The target is the MmcQ/YjbR family DNA-binding protein from Brochothrix thermosphacta.

Target sequence: MVNAGELLKDIVSELPGAMIVHKDEWGADTFLVGGKIFAMNGTNKTGQTILTVKGLPSDNEELVELNTAISPGYYMNKTHWISILLEDESIGAPIIEKCLKQSYQLIYDKLTKKMKAEINEG

Starting minibinder sequence: QLTPAERAKNFFMWVLRKRREMRERRRQNGGKPTEQDFDDDDAEEFDVDEFIDILEKNGIDVAALMQ

Computed backbone of the complex, before any changes:
């Protein structure tokens, strides 16, 4: 019975330098590390609540193939991003946490050395 | 309260602005990426064709927005 919004905040609180910034003009929360987007939490065209995250193309393809609640990223590059229906019965906290943490790591790994040092010092 | 079409329009205009800014900076930098391009390259992660599709299906004149 964990509220998805609270789950996402809990996960982000463990990720160094991660922050959630709400974008009214997009109707979505952006998840940032080093100023770069690693996830978006908003709604798809039918109003369903989704979490969109970056992942490796092969991982993404497998997740989409195996989960009807996971699709190519809404608004984002369809090879590198997936969207997870957060309120679907098949979607539990473990897959949300795994996907969100992996997306964070992919973006973090591409940050400059300066930015990584700032995140670790701060 | 924003509609899905209004949100798509806001995304689309943001992406267009950022891509234009990146192109101009590269032109002034001999065709090479700049440090600012690193900060703005998130705009390259968005699927512009999807925004266009949503806008057109909602009767919005995309060509006018691109002027």
């Amino acid at each position: 019975m964990v509220n998805a919004g609270e789950l996402l905040k809990d996960i982000v609180s463990e990720l160094p330098g991660a922050m959630i910034v709400h974008k009214d003009e997009w109707g979505a929360d952006t998840f940032l590390v080093g100023g770069k987007i690693f996830a978006m939490n908003g709604t798809n065209k039918t109003g369903q609540t989704i979490l969109t995250v970056k992942g490796l193309p092969s991982d993404n393809e497998e997740l989409v193939e195996l989960n009807t609640a996971i699709s190519p990223g809404y608004y984002m590059n369809k090879t590198h991003w997936i969207s997870i229906l957060l309120e679907d019965e098949s979607i539990g906290a473990p897959i949300i946490e795994k996907c969100l943490k992996q997306s964070y790591q992919l973006i973090y790994d591409k940050l400059t050395k300066k930015m990584k040092a700032e995140i670790n010092e701060g | 309260q924003l509609t899905p079409a209004e949100r798509a329009k806001n995304f689309f205009m943001w992406v267009l602005r950022k891509r234009r800014e990146m192109r101009e900076r590269r032109r002034q930098n001999g065709g090479k990426p700049t440090e600012q391009d690193f900060d703005d390259d998130d705009a390259e992660e968005f699927d512009v064709d999807e925004f266009i599709d949503i806008l057109e299906k909602n009767g919005i004149d995309v060509a006018a927005l691109m002027q």

All structures and effects on binding described here come from computation, not from experiment.

Changing I to L at position 54 of the binder is predicted to weaken binding. In the starting design, I54 in helix 3 rests against the target's Y75. The variant cannot be placed reliably on the target, so it is unclear why so similar a side chain does worse. The starting design remains the running best.

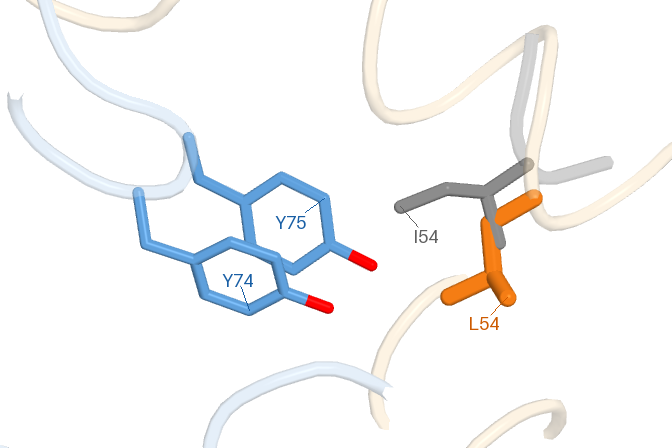
I to L at position 54, with the old side chain in gray, the new one in orange and target residues Y74 and Y75 in blue. The close-ups each come from a single predicted structure, whose polar contacts are dashed; a bond that most other predictions lack is treated as absent in the text.

R to Q at position 7, together with D to W at position 47, is expected to leave affinity about the same. In helix 1, R7 touches target W26 and hydrogen-bonds to target T43, whereas Q7 bonds to the W26 backbone and touches target Y75. In the binder's loop, W47 keeps the backbone hydrogen bond to Y75 but replaces a salt bridge to target K78 with packing against it. Gains and losses may offset each other, and neither substitution is kept.

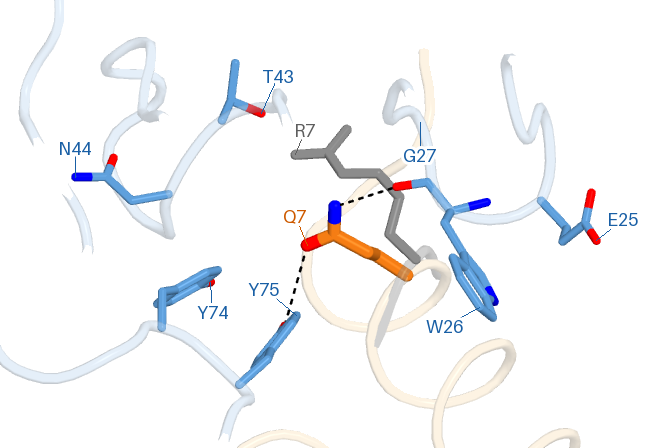
R to Q at position 7, near target residues W26, T43 and Y75.

Combining E to R at position 45 with I to Y at position 54 is predicted to diminish binding sharply. E45, in helix 2, forms a salt bridge with the target's K54 and hydrogen bonds with its W81 and N77 backbone. Arginine could repel that lysine, and tyrosine could crowd target Y75, but the variant has no dependable modelled complex to support either idea. The pair is dropped.

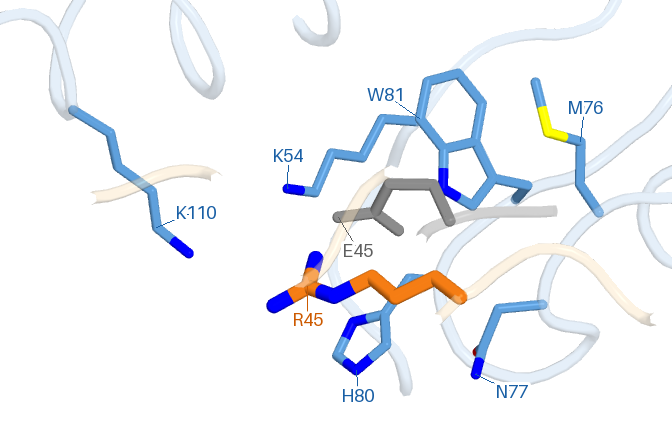
E to R at position 45, with target residues K54, N77 and W81.

A variant with A to S at position 8 and F to Y at position 51 is expected to reduce affinity. The binder's A8, in helix 1, only grazes target Y75, while its F51, in helix 3, lies against that residue. Each substitution adds a hydroxyl that may be hard to accommodate there, although the variant's placement is too uncertain to tell. Neither is retained.

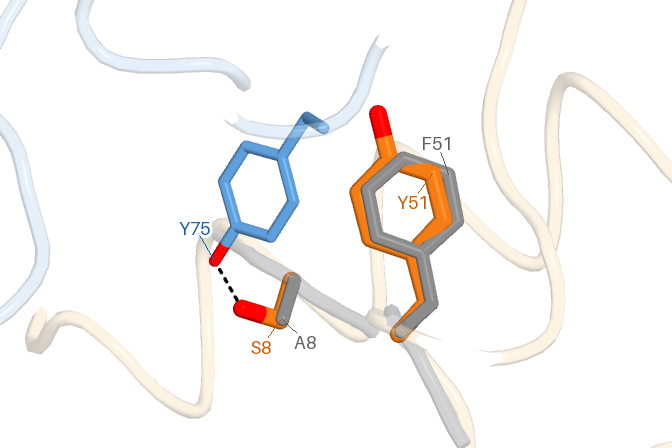
F to Y at position 51 and A to S at position 8, around the target's Y75.

With E to V at position 50, predicted binding is essentially unchanged. E50, in helix 3, touches the target's Y74 and Y75, hydrogen-bonds to the Y75 backbone and pairs with target K78. Valine keeps only the Y74 contact, which suggests that the polar bonds add little once the cost of stripping water from glutamate is paid. The running best keeps E50.

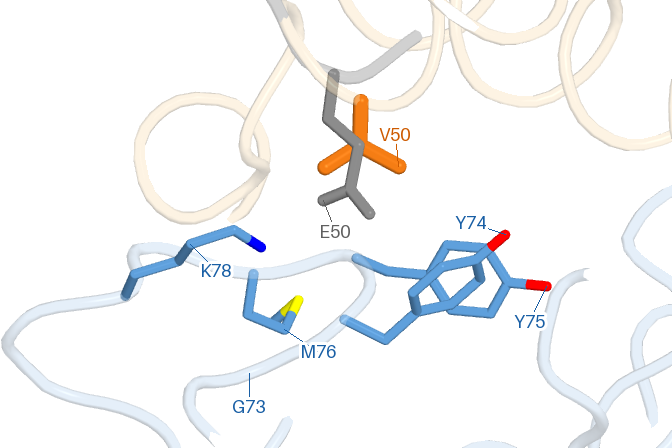
E to V at position 50, beside target residues Y74, Y75 and K78.

R to F at position 7 plus E to K at position 45 is predicted to weaken binding. Phenylalanine cannot reproduce the arginine's hydrogen bond to target T43, and lysine cannot form a salt bridge with target K54. No reliable bound structure emerges, and the two effects cannot be separated here. The starting design stays in place.

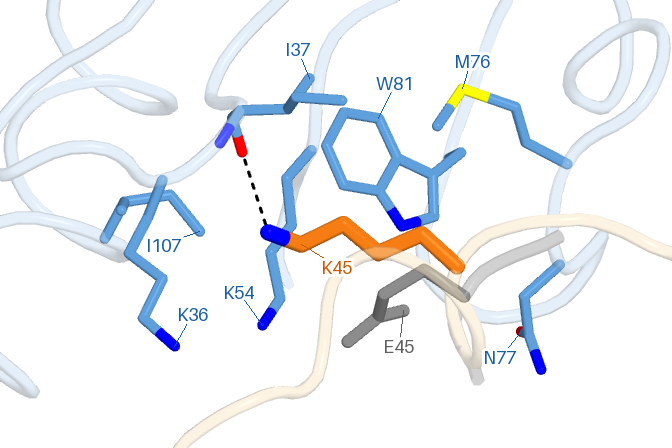
E to K at position 45, among target residues K36, K54, N77 and W81.

Substituting F to R at position 51 is expected to reduce affinity greatly. A flexible, charged side chain replaces the ring that sits against target Y75. The new contacts cannot be modelled with confidence, but the position plausibly needs a nonpolar group, either to cover Y75 or to support the binder's own fold. F51 stays.

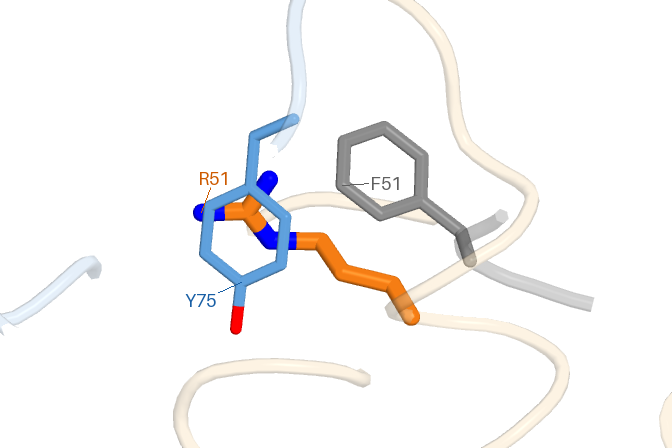
F to R at position 51, next to the target's Y75.

F to M at position 11 is predicted to boost binding substantially. From helix 1, both side chains touch the target's W26, M40 and Y75, so a change of partners does not explain the gain. The slimmer, more flexible methionine may fit this hydrophobic patch better, consistent with the binder's A8 now settling against Y75. This variant becomes the running best.

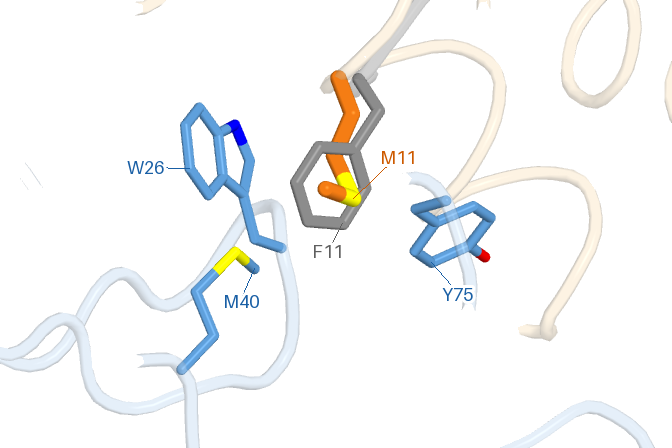
F to M at position 11, with target residues W26, M40 and Y75.

On that background, D to Y at position 42 is predicted to diminish binding. D42, in helix 2, makes a salt bridge to target K36 and a hydrogen bond to the backbone of target I37. Tyrosine still touches both and also reaches target L32, but it loses the two polar bonds, which apparently matter more than the added surface. D42 is retained.

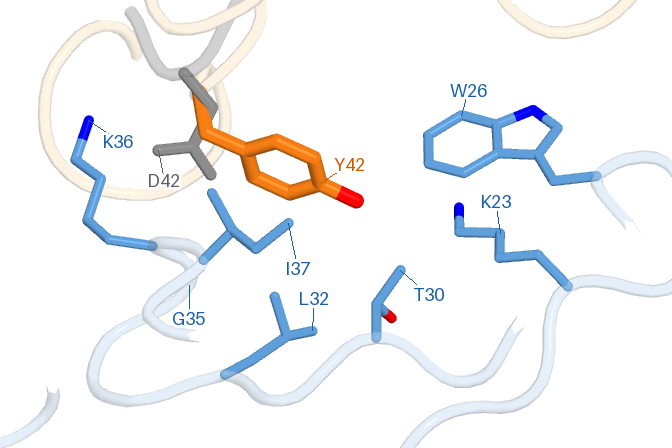
D to Y at position 42, facing target residues L32, K36 and I37.

Pairing D to S at position 41 with E to Q at position 50 is expected to enhance affinity. Each turns a salt bridge into a hydrogen bond: S41, in helix 2, with target K36, and Q50 with target K78. Q50 also keeps the bond to the target's Y75 backbone and lies against Y75 as well as Y74. Elsewhere, the binder's R7 and F38 lose their contacts with target T43 and T112, respectively. Neutral side chains may be cheaper to bury here, though neither substitution can be credited alone. Both join M11 in the running best.

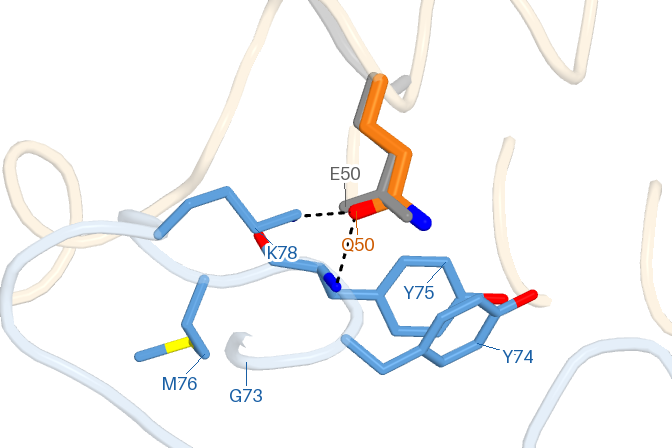
E to Q at position 50, alongside target residues Y74, Y75 and K78.

M to W at position 11 is predicted to weaken binding. Tryptophan keeps the contacts with target W26, M40 and Y75 and adds target A28. However, the binder's F46 loses touch with M40 and Y75, and its A8 with Y75. As with phenylalanine, a bulky ring at position 11 seems to keep neighbours from seating properly, so methionine stays.

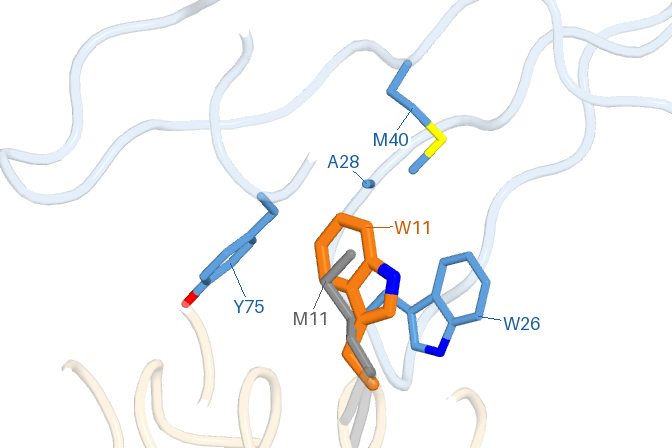
M to W at position 11, amid target residues W26, A28, M40 and Y75.

On its own, E to K at position 45 is expected to reduce affinity. Lysine keeps the backbone bond to target N77 and gains a bond to the backbone of target I37, but loses the salt bridge to target K54 and the hydrogen bond to target W81. The binder's D42 also loses its salt bridge with target K36. This lysine-rich surface appears to prefer an acidic partner, and E45 is kept.

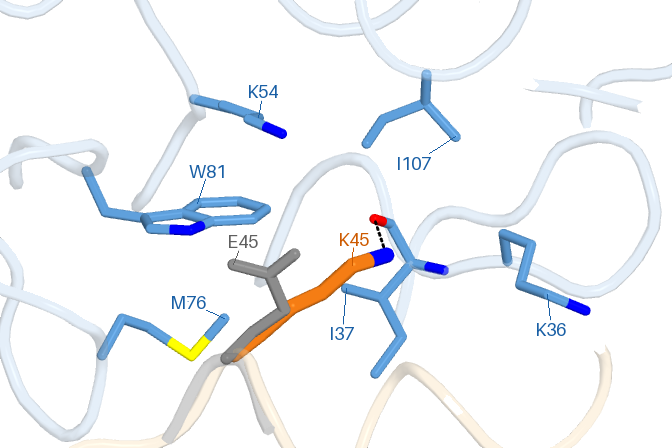
E to K at position 45, with target residues K36, I37, K54 and W81.

Together, R to Y at position 7 and D to M at position 47 are predicted to diminish binding severely. Y7 adds target E25 to the arginine's contacts with target W26 and G27, while the binder's L2 loses its contact with E25. M47 keeps the backbone bond to target Y75 but gives up the salt bridge to target K78. The earlier W47 variant lost that bridge with no net cost, so the contacts do not fully explain this drop. Neither substitution is carried forward.

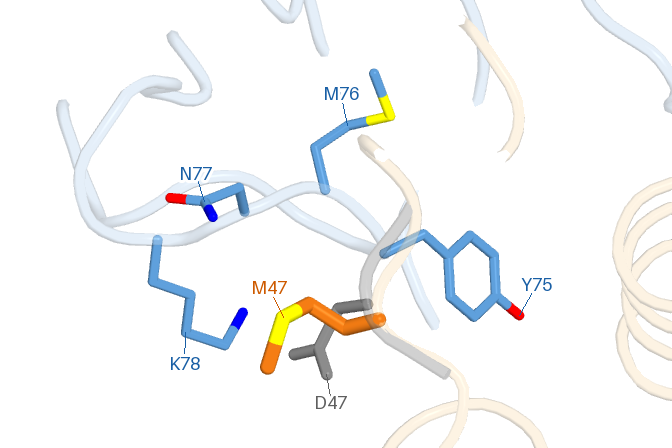
D to M at position 47, along target residues Y75, M76, N77 and K78.

A variant carrying E to T at position 45 and I to L at position 54 is predicted to weaken binding greatly. T45 retains only the backbone bond to target N77, losing the links to the target's K54 and W81, while the binder's L54 still touches target Y75. The missing glutamate is a likely cause, but L54 also did worse alone and may contribute. The running best is unchanged.

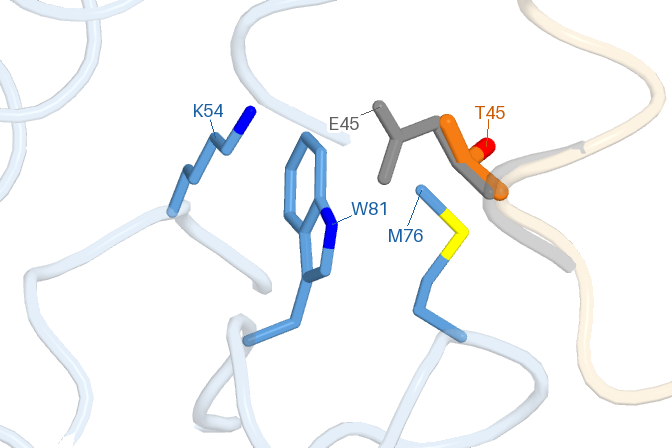
E to T at position 45, near target residues K54, M76 and W81.

Changing Q to W at position 50 is expected to reduce affinity. Tryptophan still lies against the target's Y74 and Y75 but forfeits the hydrogen bonds to its Y75 backbone and K78. The binder's A8 and I54 also come away from Y75. Since valine was tolerated earlier without those polar bonds, bulk may be the larger problem. Q50 stays.

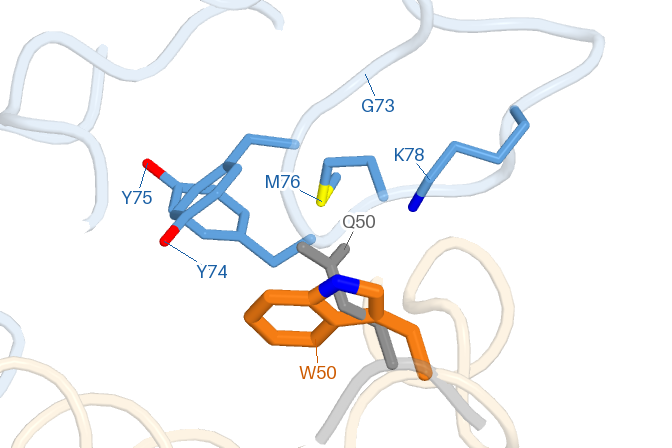
Q to W at position 50, with target residues Y74, Y75 and K78.

R to N at position 7, combined with D to L at position 39, is predicted to strengthen binding. In helix 2, D39 only brushes target K36, whereas leucine nestles against the target's G35, K36 and M115, and the binder's E35 now meets M115 too. N7 stays against target W26 but no longer touches target G27, and the binder's A8 and F46 lose contact with target Y75. The added nonpolar contact at position 39 is a plausible explanation, although no variant isolates it. Both substitutions enter the running best.

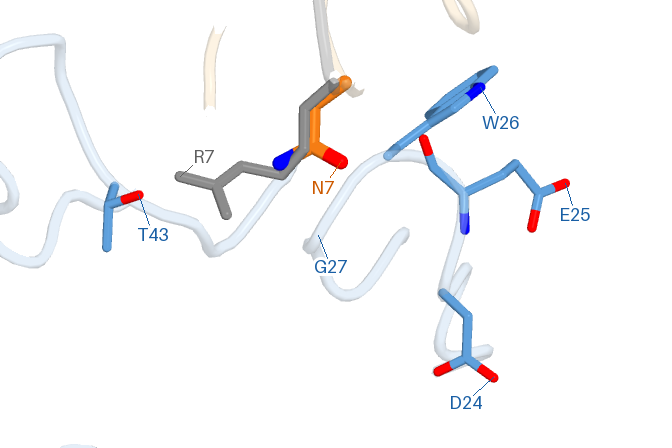
R to N at position 7, beside target residues E25, W26 and G27.

N to R at position 10 with S to A at position 41 is expected to have little effect on affinity. In helix 1, R10 forms a salt bridge with target E25 in place of the asparagine's bond to that residue's backbone, a bond the binder's N7 now supplies. A41 loses the hydrogen bond to target K36, while the binder's A8 regains contact with target Y75. These changes may cancel or may each matter little, and the pair is not adopted.

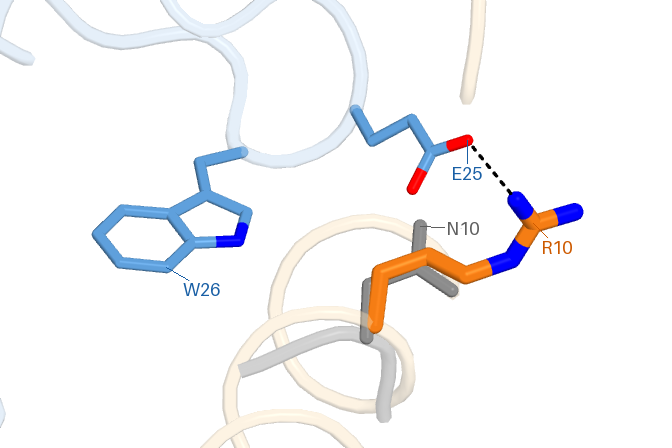
N to R at position 10, next to target residues E25 and W26.

The best design overall carries R to N at position 7, F to M at position 11, D to L at position 39, D to S at position 41 and E to Q at position 50. Together these are predicted to strengthen binding greatly over the starting design, and the interface is modelled with confidence.

Final sequence: QLTPAENAKNMFMWVLRKRREMRERRRQNGGKPTEQDFLDSDAEEFDVDQFIDILEKNGIDVAALMQ

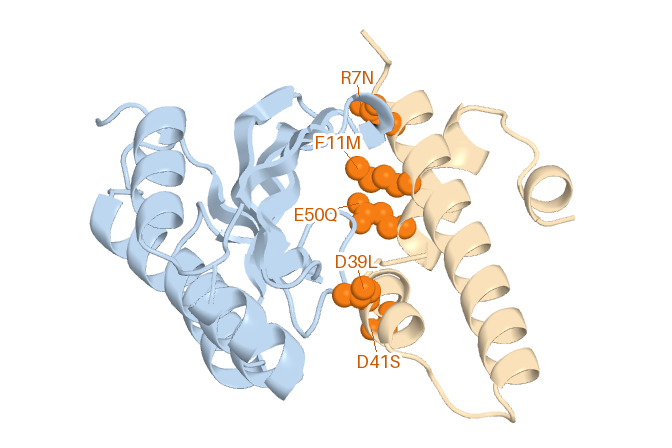
The whole final complex, with the target in pale blue, the binder in pale orange and the side chains that differ from the start as orange spheres.

The predictions favor a binder that covers the target's hydrophobic surface around W26, M40 and Y75 without crowding it. At binder position 11, flexible methionine does better than phenylalanine or tryptophan. The binder's F51 and I54 are best left against Y75, since arginine at 51 and even leucine at 54 are expected to reduce affinity. Its W14 and F46 also cover target W26, and its F38 meets target K36 and L111, though none of the three was varied.

Near the target's K36 and K54, the predictions favor acidic side chains that make both a salt bridge and a hydrogen bond, as the binder's D42 and E45 do. Other acids appear dispensable: the favored design has a small polar serine at 41, a neutral glutamine at 50 and a leucine at 39 reaching target M115, along with asparagine at 7, although each of these arrived as half of a pair. Position 47 keeps its backbone bond to target Y75 with every side chain tried, and aspartate remains the safest choice there. The changes to avoid are large aromatic rings at binder positions 11, 42 and 50, positive charge at 45 or 51, and loss of the glutamate at 45.